# Design review: a minibinder for a DUF2384 protein

The site on this DUF2384 domain-containing protein from Gammaproteobacteria posed a problem of charge and water. Its helices and loops are rich in arginine and lysine, whose flexible, well-hydrated side chains are costly to bury or hold still. A binder has to repay that cost with its own contacts. All structures and binding effects here were computed, and none was measured experimentally.

Target sequence: MNIGTVYKPKAPVRMSVSLLATLSLPTQPVDAHMRILAGFSSDIVARLSSEIKIDEMTICQWVGISRATYHRKIKDDKKVFSVEHSGKFYMFVKVLDTAIQLFNGDVSAVIQWLQSPARALGGERPLQMLSTPTGVEAVIDLIGQIEHGVIS

Starting binder: SKKALEAYYKKGDALDKWLGDDDALDSVADQVEAIDVEKLSYDEIIARLNELKAKLEALVEKKGGDLAEGFKLVEEYHKEAKKIVLEAFYAAQ

Here is the predicted structure of the unmutated complex.
């Protein structure tokens, strides 16, 4: 994992609508499960890149999609990402969506927060926690705790 | 290097096409690119690459068909993957 690179959007990015809705991704777990099993279209990473102004390869690195895999998938618009990659991508977007709502639509602040060490995570960066399902759960719990005024 | 990455992608594309199952090569490619060249020794890197090669050889056997072509493509992919990983390893020293 490479934590020595901190990415900032080129310009402030704000969202007034849900990121999940913007990407046409479901919010309900059963629906999300079915979409993940079908596999996301090869353009889903580029669409997220456009919305949050983070380059496609950085998003792949954060999600755990190899450069070789991404290169092969984007050559053919009929290809879909694997169930594993689609699941990781969905969970990443879900965390972003949840955090963006907490930050009143301020995508740039969310990206900064994801890369900042958090005491509630034992000094880990939220972005680092997303590599495992339990880490994702911890980050979502942290967002909920911040939202309800338990910690900041 | 750019040339090494292009060769790696080209050999991966050829093997992917032969296997016909994107998910199988996707997993190995992820693991090749996840090799932590800053923390692993040379011998550990080689061992990891050989484990991944064996996984690809098993996939070729499972697919069946022209095994000679399948094994050749695995060997070519392995050589290019090894080049890019070792380039990163020596650059990190």
């Amino acid at each position: 994992m490479n934590i020595g690179t901190v990415y900032k959007p080129k310009a402030p990015v704000r969202m007034s609508v849900s990121l999940l809705a913007t990407l046409s991704l479901p919010t309900q777990p059963v629906d999300a499960h079915m979409r993940i099993l079908a596999g996301f279209s090869s353009d889903i990473v580029a669409r997220l890149s456009s919305e949050i102004k983070i380059d496609e390869m950085t998003i792949c690195q954060w999600v755990g999609i190899s450069r070789a895999t991404y290169h092969r998938k984007i050559k053919d618009d009929k290809k879909v990402f694997s169930v594993e990659h689609s699941g990781k991508f969905y969970m990443f977007v879900k965390v972003l969506d949840t955090a963006i709502q907490l930050f009143n639509g301020d995508v740039s602040a969310v990206i900064q927060w994801l890369q900042s060490p958090a005491r509630a995570l034992g000094g880990e960066r939220p972005l680092q926690m997303l590599s495992t399902p339990t880490g994702v759960e911890a980050v979502i719990d942290l967002i909920g705790q911040i939202e309800h005024g338990v910690i900041s | 290097s750019k040339k090494a990455l292009e060769a790696y992608y080209k050999k991966g594309d050829a093997l992917d096409k032969w296997l016909g199952d994107d998910d199988a090569l996707d997993s190995v490619a992820d693991q090749v690119e996840a090799i932590d060249v800053e923390k692993l020794s040379y011998d550990e890197i080689i061992a990891r690459l050989n484990e991944l090669k064996a996984k690809l050889e098993a996939l070729v056997e499972k697919k069946g068909g022209d095994l000679a072509e399948g094994f050749k493509l695995v060997e070519e992919y392995h050589k290019e993957a090894k080049k890019i990983v070792l380039e990163a390893f020596y650059a990190a020293q």

The starting minibinder met the target through helices 1 and 2 and the loop between them. Each candidate was made from, and compared with, the best design so far, called the reference.

## Asp30Lys

The binder with Asp30Lys was predicted to bind about as avidly as the reference, which stayed in place. On helix 2, Asp30 had hydrogen-bonded to target Ser66 and His85. Lysine instead reached the backbone of target Gly64, near the like charge of Lys88. Binder Asp26 took over the bonds to Ser66 and His85, which may have cushioned the charge reversal.

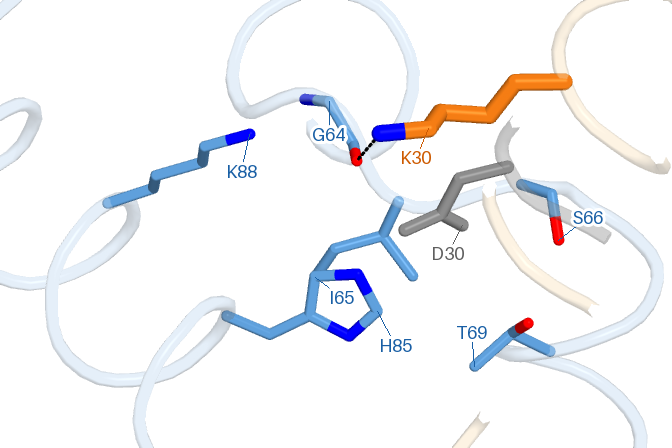
Asp30Lys, with the old side chain gray, the new one orange, and target residues including Gly64, Ser66, His85 and Lys88 blue. Only one of the repeated predictions is pictured each time, with dashes for its possible hydrogen bonds; the text goes by what most predictions agree on, which may be fewer bonds.

## Asp23Leu/Ala29Lys/Asp30Ser/Glu33Asp

The computed effect of Asp23Leu/Ala29Lys/Asp30Ser/Glu33Asp on binding was severely detrimental, and no reliable complex emerged. In the reference, these helix 2 positions faced target residues including Ser66, Arg67, Ser82 and His85. Removing two acids and adding a lysine plausibly suited the basic surface poorly, though no single mutation could be blamed.

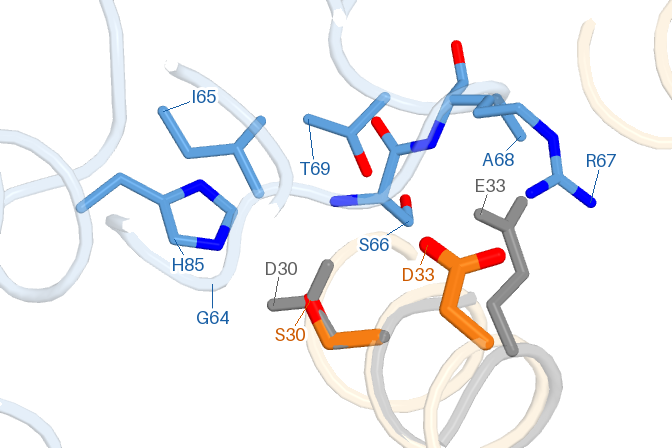
Glu33Asp and Asp30Ser, overlaid on the earlier pose near target Ser66, Arg67 and His85.

## Asp13Glu/Asp23Gly/Asp30Glu/Glu33Leu

The Asp13Glu/Asp23Gly/Asp30Glu/Glu33Leu variant bound far worse in the prediction and could not be placed with confidence. Leucine cannot reproduce the hydrogen bonds from binder Glu33 to the backbone of target Arg67 and Ala68, and glycine may have loosened helix 2. Either could have contributed, as could the two lengthened acids.

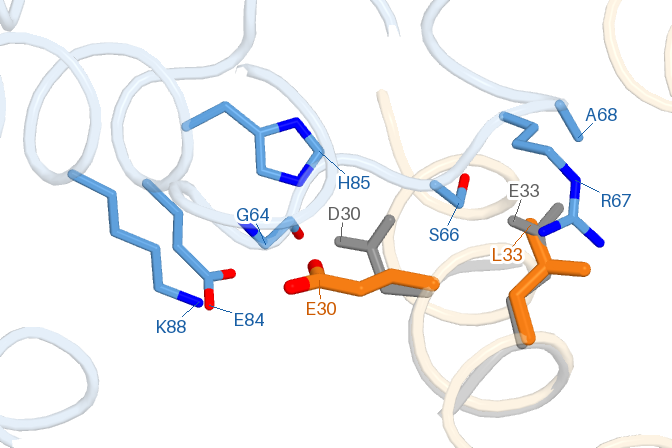
Glu33Leu and Asp30Glu, superimposed on the earlier pose beside target Ser66, Arg67, Ala68 and His85.

## Asp16Asn

I'd call Asp16Asn a winner for predicted binding by a large margin, and it became the reference. On helix 1, Asp16 had formed salt bridges with target Arg72 and Lys79, whereas asparagine only grazed Arg72. In the binder's loop, Asp22 gained a salt bridge and a backbone hydrogen bond with that arginine. Binder Asp26 gained a hydrogen bond to target Ser82 but lost its bridge to Lys73.

Neutralizing one of several clustered acids may have eased their mutual repulsion and let the others engage more favorably. A salt bridge in a model is therefore not always worth keeping.

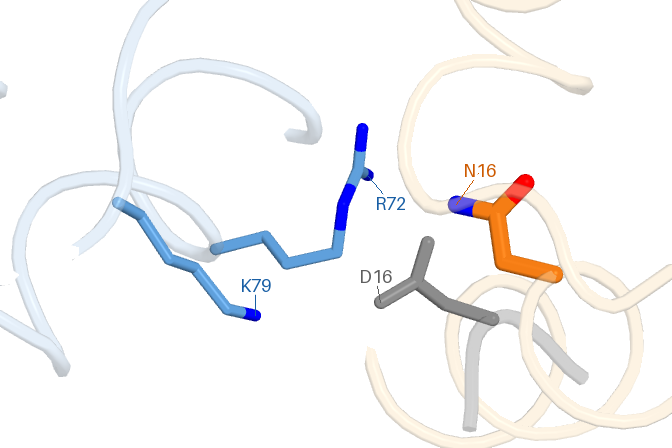
Asp16Asn beside target Arg72 and Lys79.

## Tyr9Leu

With Tyr9Leu, the binder was expected to bind much less avidly than the new reference. The helix 1 tyrosine had rested against target Arg67, Ala68 and His71, but leucine reached only Ala68. Binder Asp22 also lost its bridges to target Arg72 and Lys73, suggesting that the broad ring helped seat the wider interface.

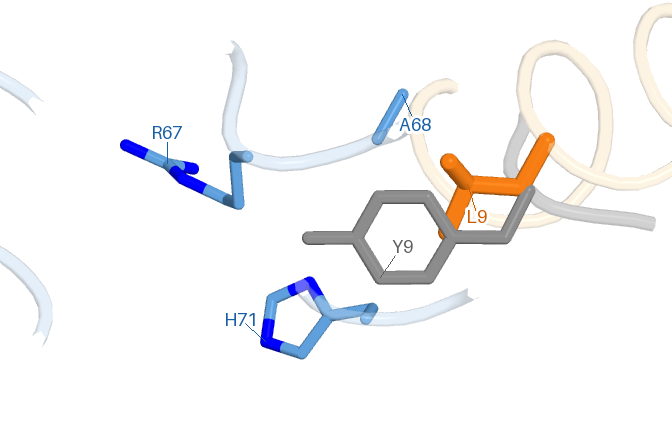
Tyr9Leu with target Arg67, Ala68 and His71.

## Glu33Phe

The modelled effect of Glu33Phe on binding was strongly unfavorable, leaving the binder's placement uncertain. Glutamate had accepted hydrogen bonds from the backbone of target Arg67 and Ala68. A bulky phenyl ring offers those groups no comparable partner, which probably made it a poor match.

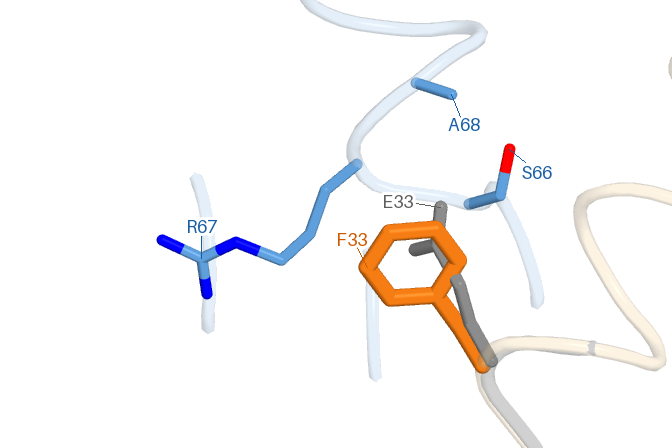
Glu33Phe, laid over the earlier pose at target Ser66, Arg67 and Ala68.

## Tyr9Met/Asp13Glu/Asp22Glu/Ala29Lys

The Tyr9Met/Asp13Glu/Asp22Glu/Ala29Lys variant was predicted to bind far worse, with no dependable binding geometry. It removed the binder's Tyr9 ring and lengthened two acids, including the one bridging target Arg72, Lys73 and Lys79. It also put a long cation where alanine had skimmed target Ser66, Ala68 and Thr69. These possible costs could not be separated.

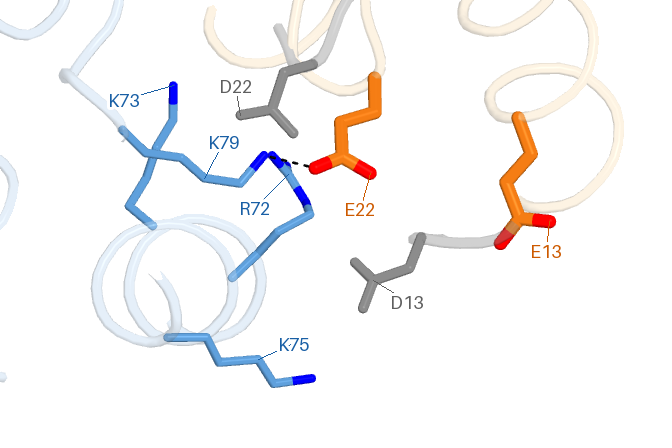
Asp22Glu and Asp13Glu with target Arg72, Lys73, Lys75 and Lys79.

## Glu33Asn

I'd rate Glu33Asn a heavy loser for predicted binding, and it yielded no trustworthy pose. Asparagine can form hydrogen bonds, but it is neutral and shorter than glutamate. Polarity alone was apparently insufficient at the backbone of target Arg67 and Ala68.

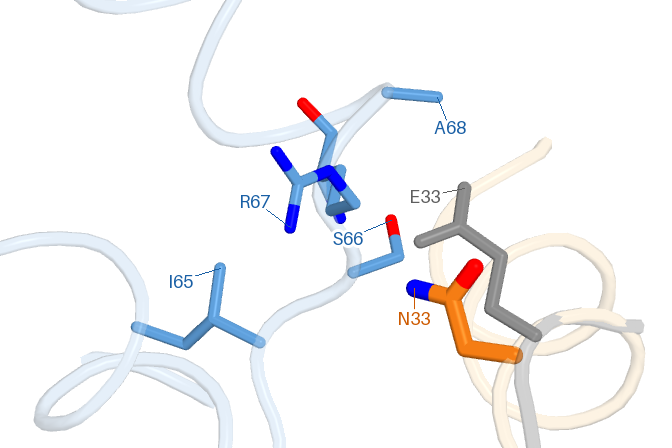
Glu33Asn, overlaid on the earlier pose near target Ile65, Ser66, Arg67 and Ala68.

## Lys83Glu

The binder with Lys83Glu was expected to bind more avidly than the reference, and the mutation was carried forward alongside Asp16Asn. Neither residue at this helix 4 position made lasting contact with the target, so contacts did not explain the gain. A more negative binder may have been more attracted to the basic site at long range.

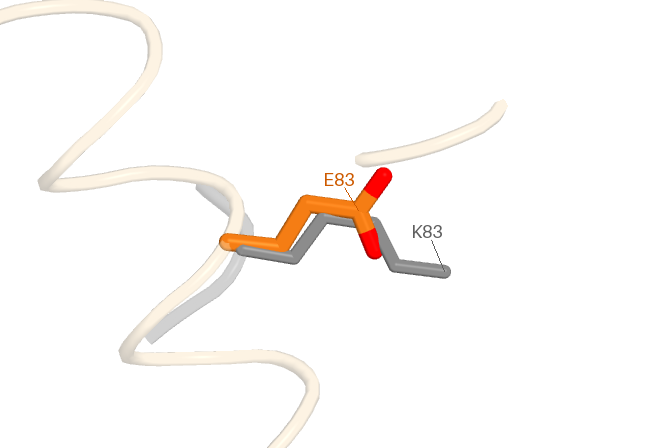
Lys83Glu, with no target residue near enough to be drawn.

## Leu5Glu/Glu33Asp/Ala81Met/Ile84Phe

The predicted effect of Leu5Glu/Glu33Asp/Ala81Met/Ile84Phe on binding was favorable, and all four mutations entered the reference. Binder Asp33 kept the hydrogen bond to the backbone of target Arg67 and added a salt bridge to its side chain, while giving up the bond to Ala68. From helix 4, Phe84 leaned on the same arginine. Binder positions 5 and 81 had no persistent target contact.

Closer engagement of Arg67 was a plausible cause, but no mutation was tested alone. The result did show that Glu33Asp, earlier part of an unfavorable combination, could be tolerated.

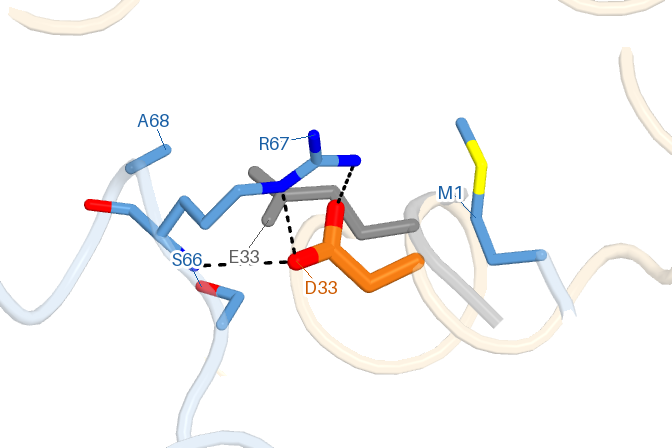
Glu33Asp with target Met1, Ser66, Arg67 and Ala68.

## Asp30Pro

The Asp30Pro variant was computed to bind far worse. Proline touched target Ser66 but lost the hydrogen bonds to its backbone and to His85. Binder Asp26 also let go of target Ser82, and binder Phe84 of target Arg67. Since lysine had been tolerated here in the starting design, distortion of helix 2 seemed a likelier cause than loss of charge alone.

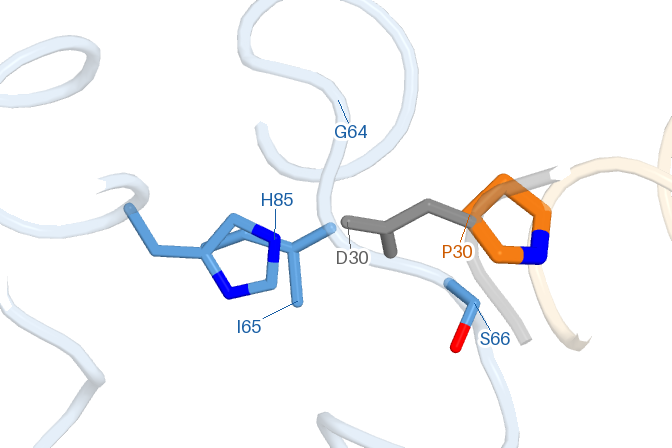
Asp30Pro beside target Gly64, Ile65, Ser66 and His85.

## Val37Leu

I'd call Val37Leu neutral for predicted binding, and it was not kept. Neither side chain at this binder loop position engaged the target consistently, so the extra carbon presumably had little to act on.

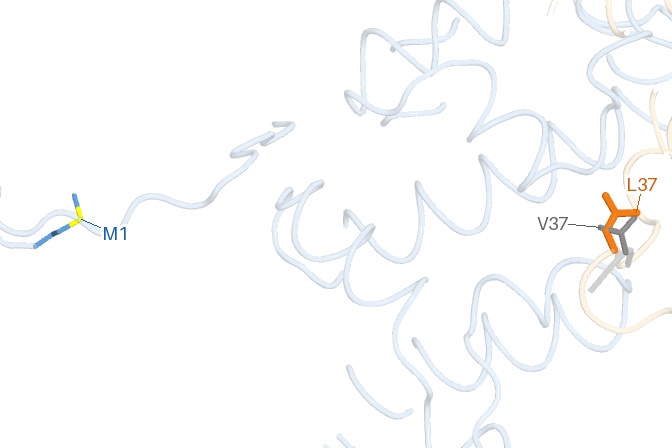
Val37Leu with target Met1.

## Tyr9Leu/Ala29His/Asp33Glu/Phe84Glu

The binder with Tyr9Leu/Ala29His/Asp33Glu/Phe84Glu was predicted to bind much less avidly than the reference. Binder His29 gained a hydrogen bond to target Thr69, and binder Glu33 and Glu5 both paired with target Arg67. However, that arginine lost both aromatic neighbors, and the new polar contacts apparently could not compensate. Tyr9Leu, already damaging alone, was a likely contributor.

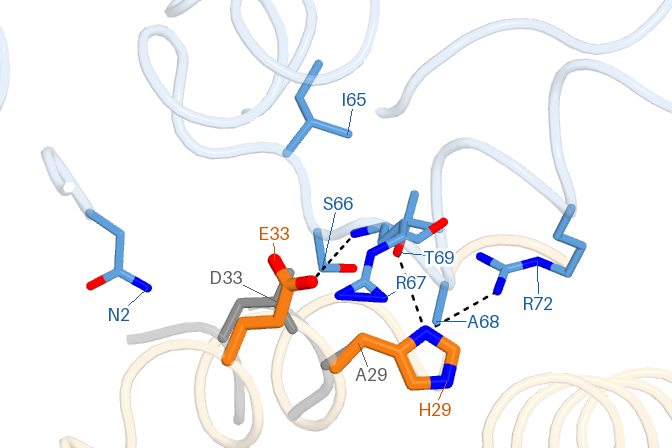
Asp33Glu and Ala29His among target residues including Ser66, Arg67, Ala68 and Thr69.

## Phe84Tyr

The modelled effect of Phe84Tyr on binding was neutral, so phenylalanine stayed. Tyrosine only brushed target Arg67, whose salt bridge shifted from binder Asp33 to binder Glu5. The exchange may have balanced out, or close packing from position 84 may have mattered little.

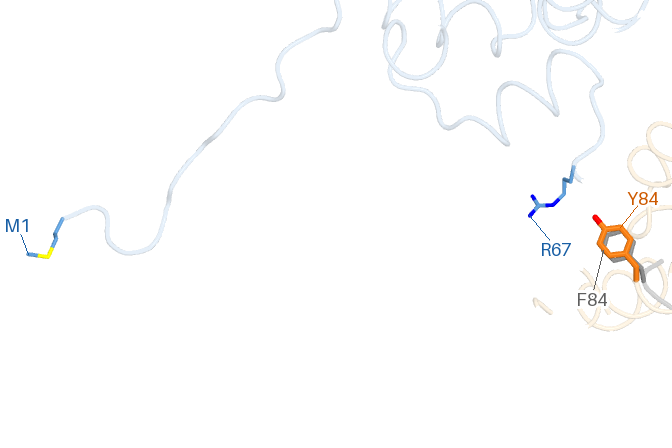
Phe84Tyr near target Met1 and Arg67.

## Asp13Glu

The Asp13Glu variant was predicted to bind about equally well and was not adopted. The longer helix 1 acid kept its salt bridge to target Lys75 and also touched Arg72, while binder Asp26 lost its hydrogen bond to target Ser82. The flexible lysine could probably accommodate either length.

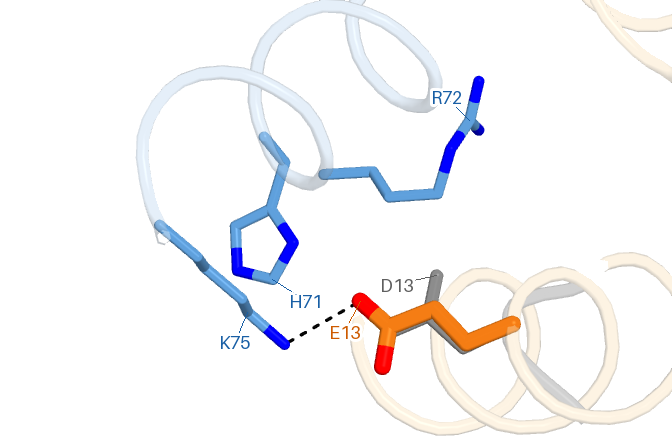
Asp13Glu with target His71, Arg72 and Lys75.

## The resulting design and the target's preferences

The best design overall carried Leu5Glu/Asp16Asn/Glu33Asp/Ala81Met/Lys83Glu/Ile84Phe. It was predicted to bind far better than the start, with a confidently modelled interface.

Final binder: SKKAEEAYYKKGDALNKWLGDDDALDSVADQVDAIDVEKLSYDEIIARLNELKAKLEALVEKKGGDLAEGFKLVEEYHKEMKEFVLEAFYAAQ

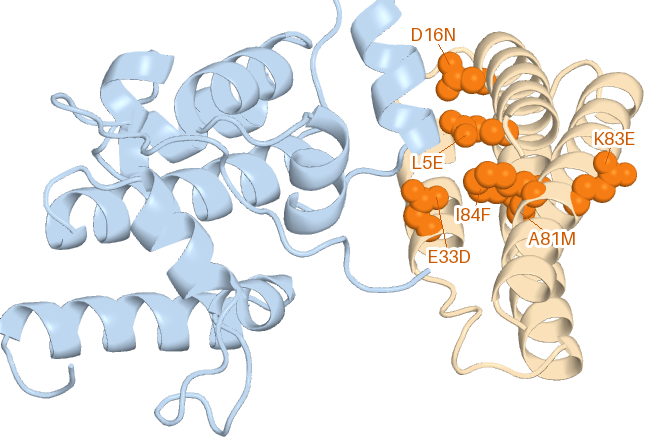
The whole final complex, with the target pale blue, the binder pale orange, and side chains that differ from the start as orange spheres.

The predictions favored an acidic binder face with selectively placed charges. Binder Asp22, Asp23 and Asp26 together engaged target Arg72, Lys73, Lys79 and Ser82, while nearby position 16 did much better as asparagine than as aspartate. Binder position 33 favored a carboxylate, of either length, against the backbone of target Arg67. Either acid also served at binder position 13, opposite target Lys75, and glutamate was preferred to lysine at position 83, outside the interface.

For packing, the models favored binder Tyr9 across target Arg67, Ala68 and His71. Binder position 84 accepted phenylalanine or tyrosine, although the benefit of a ring there was never isolated. Binder Asp30 linked target Ser66 and His85 but could give way to lysine.

The predictions argued against leucine at binder position 9, proline at 30 and neutral side chains at 33. Alanine remained the cautious choice at 29, where larger residues appeared only in combinations that fared poorly.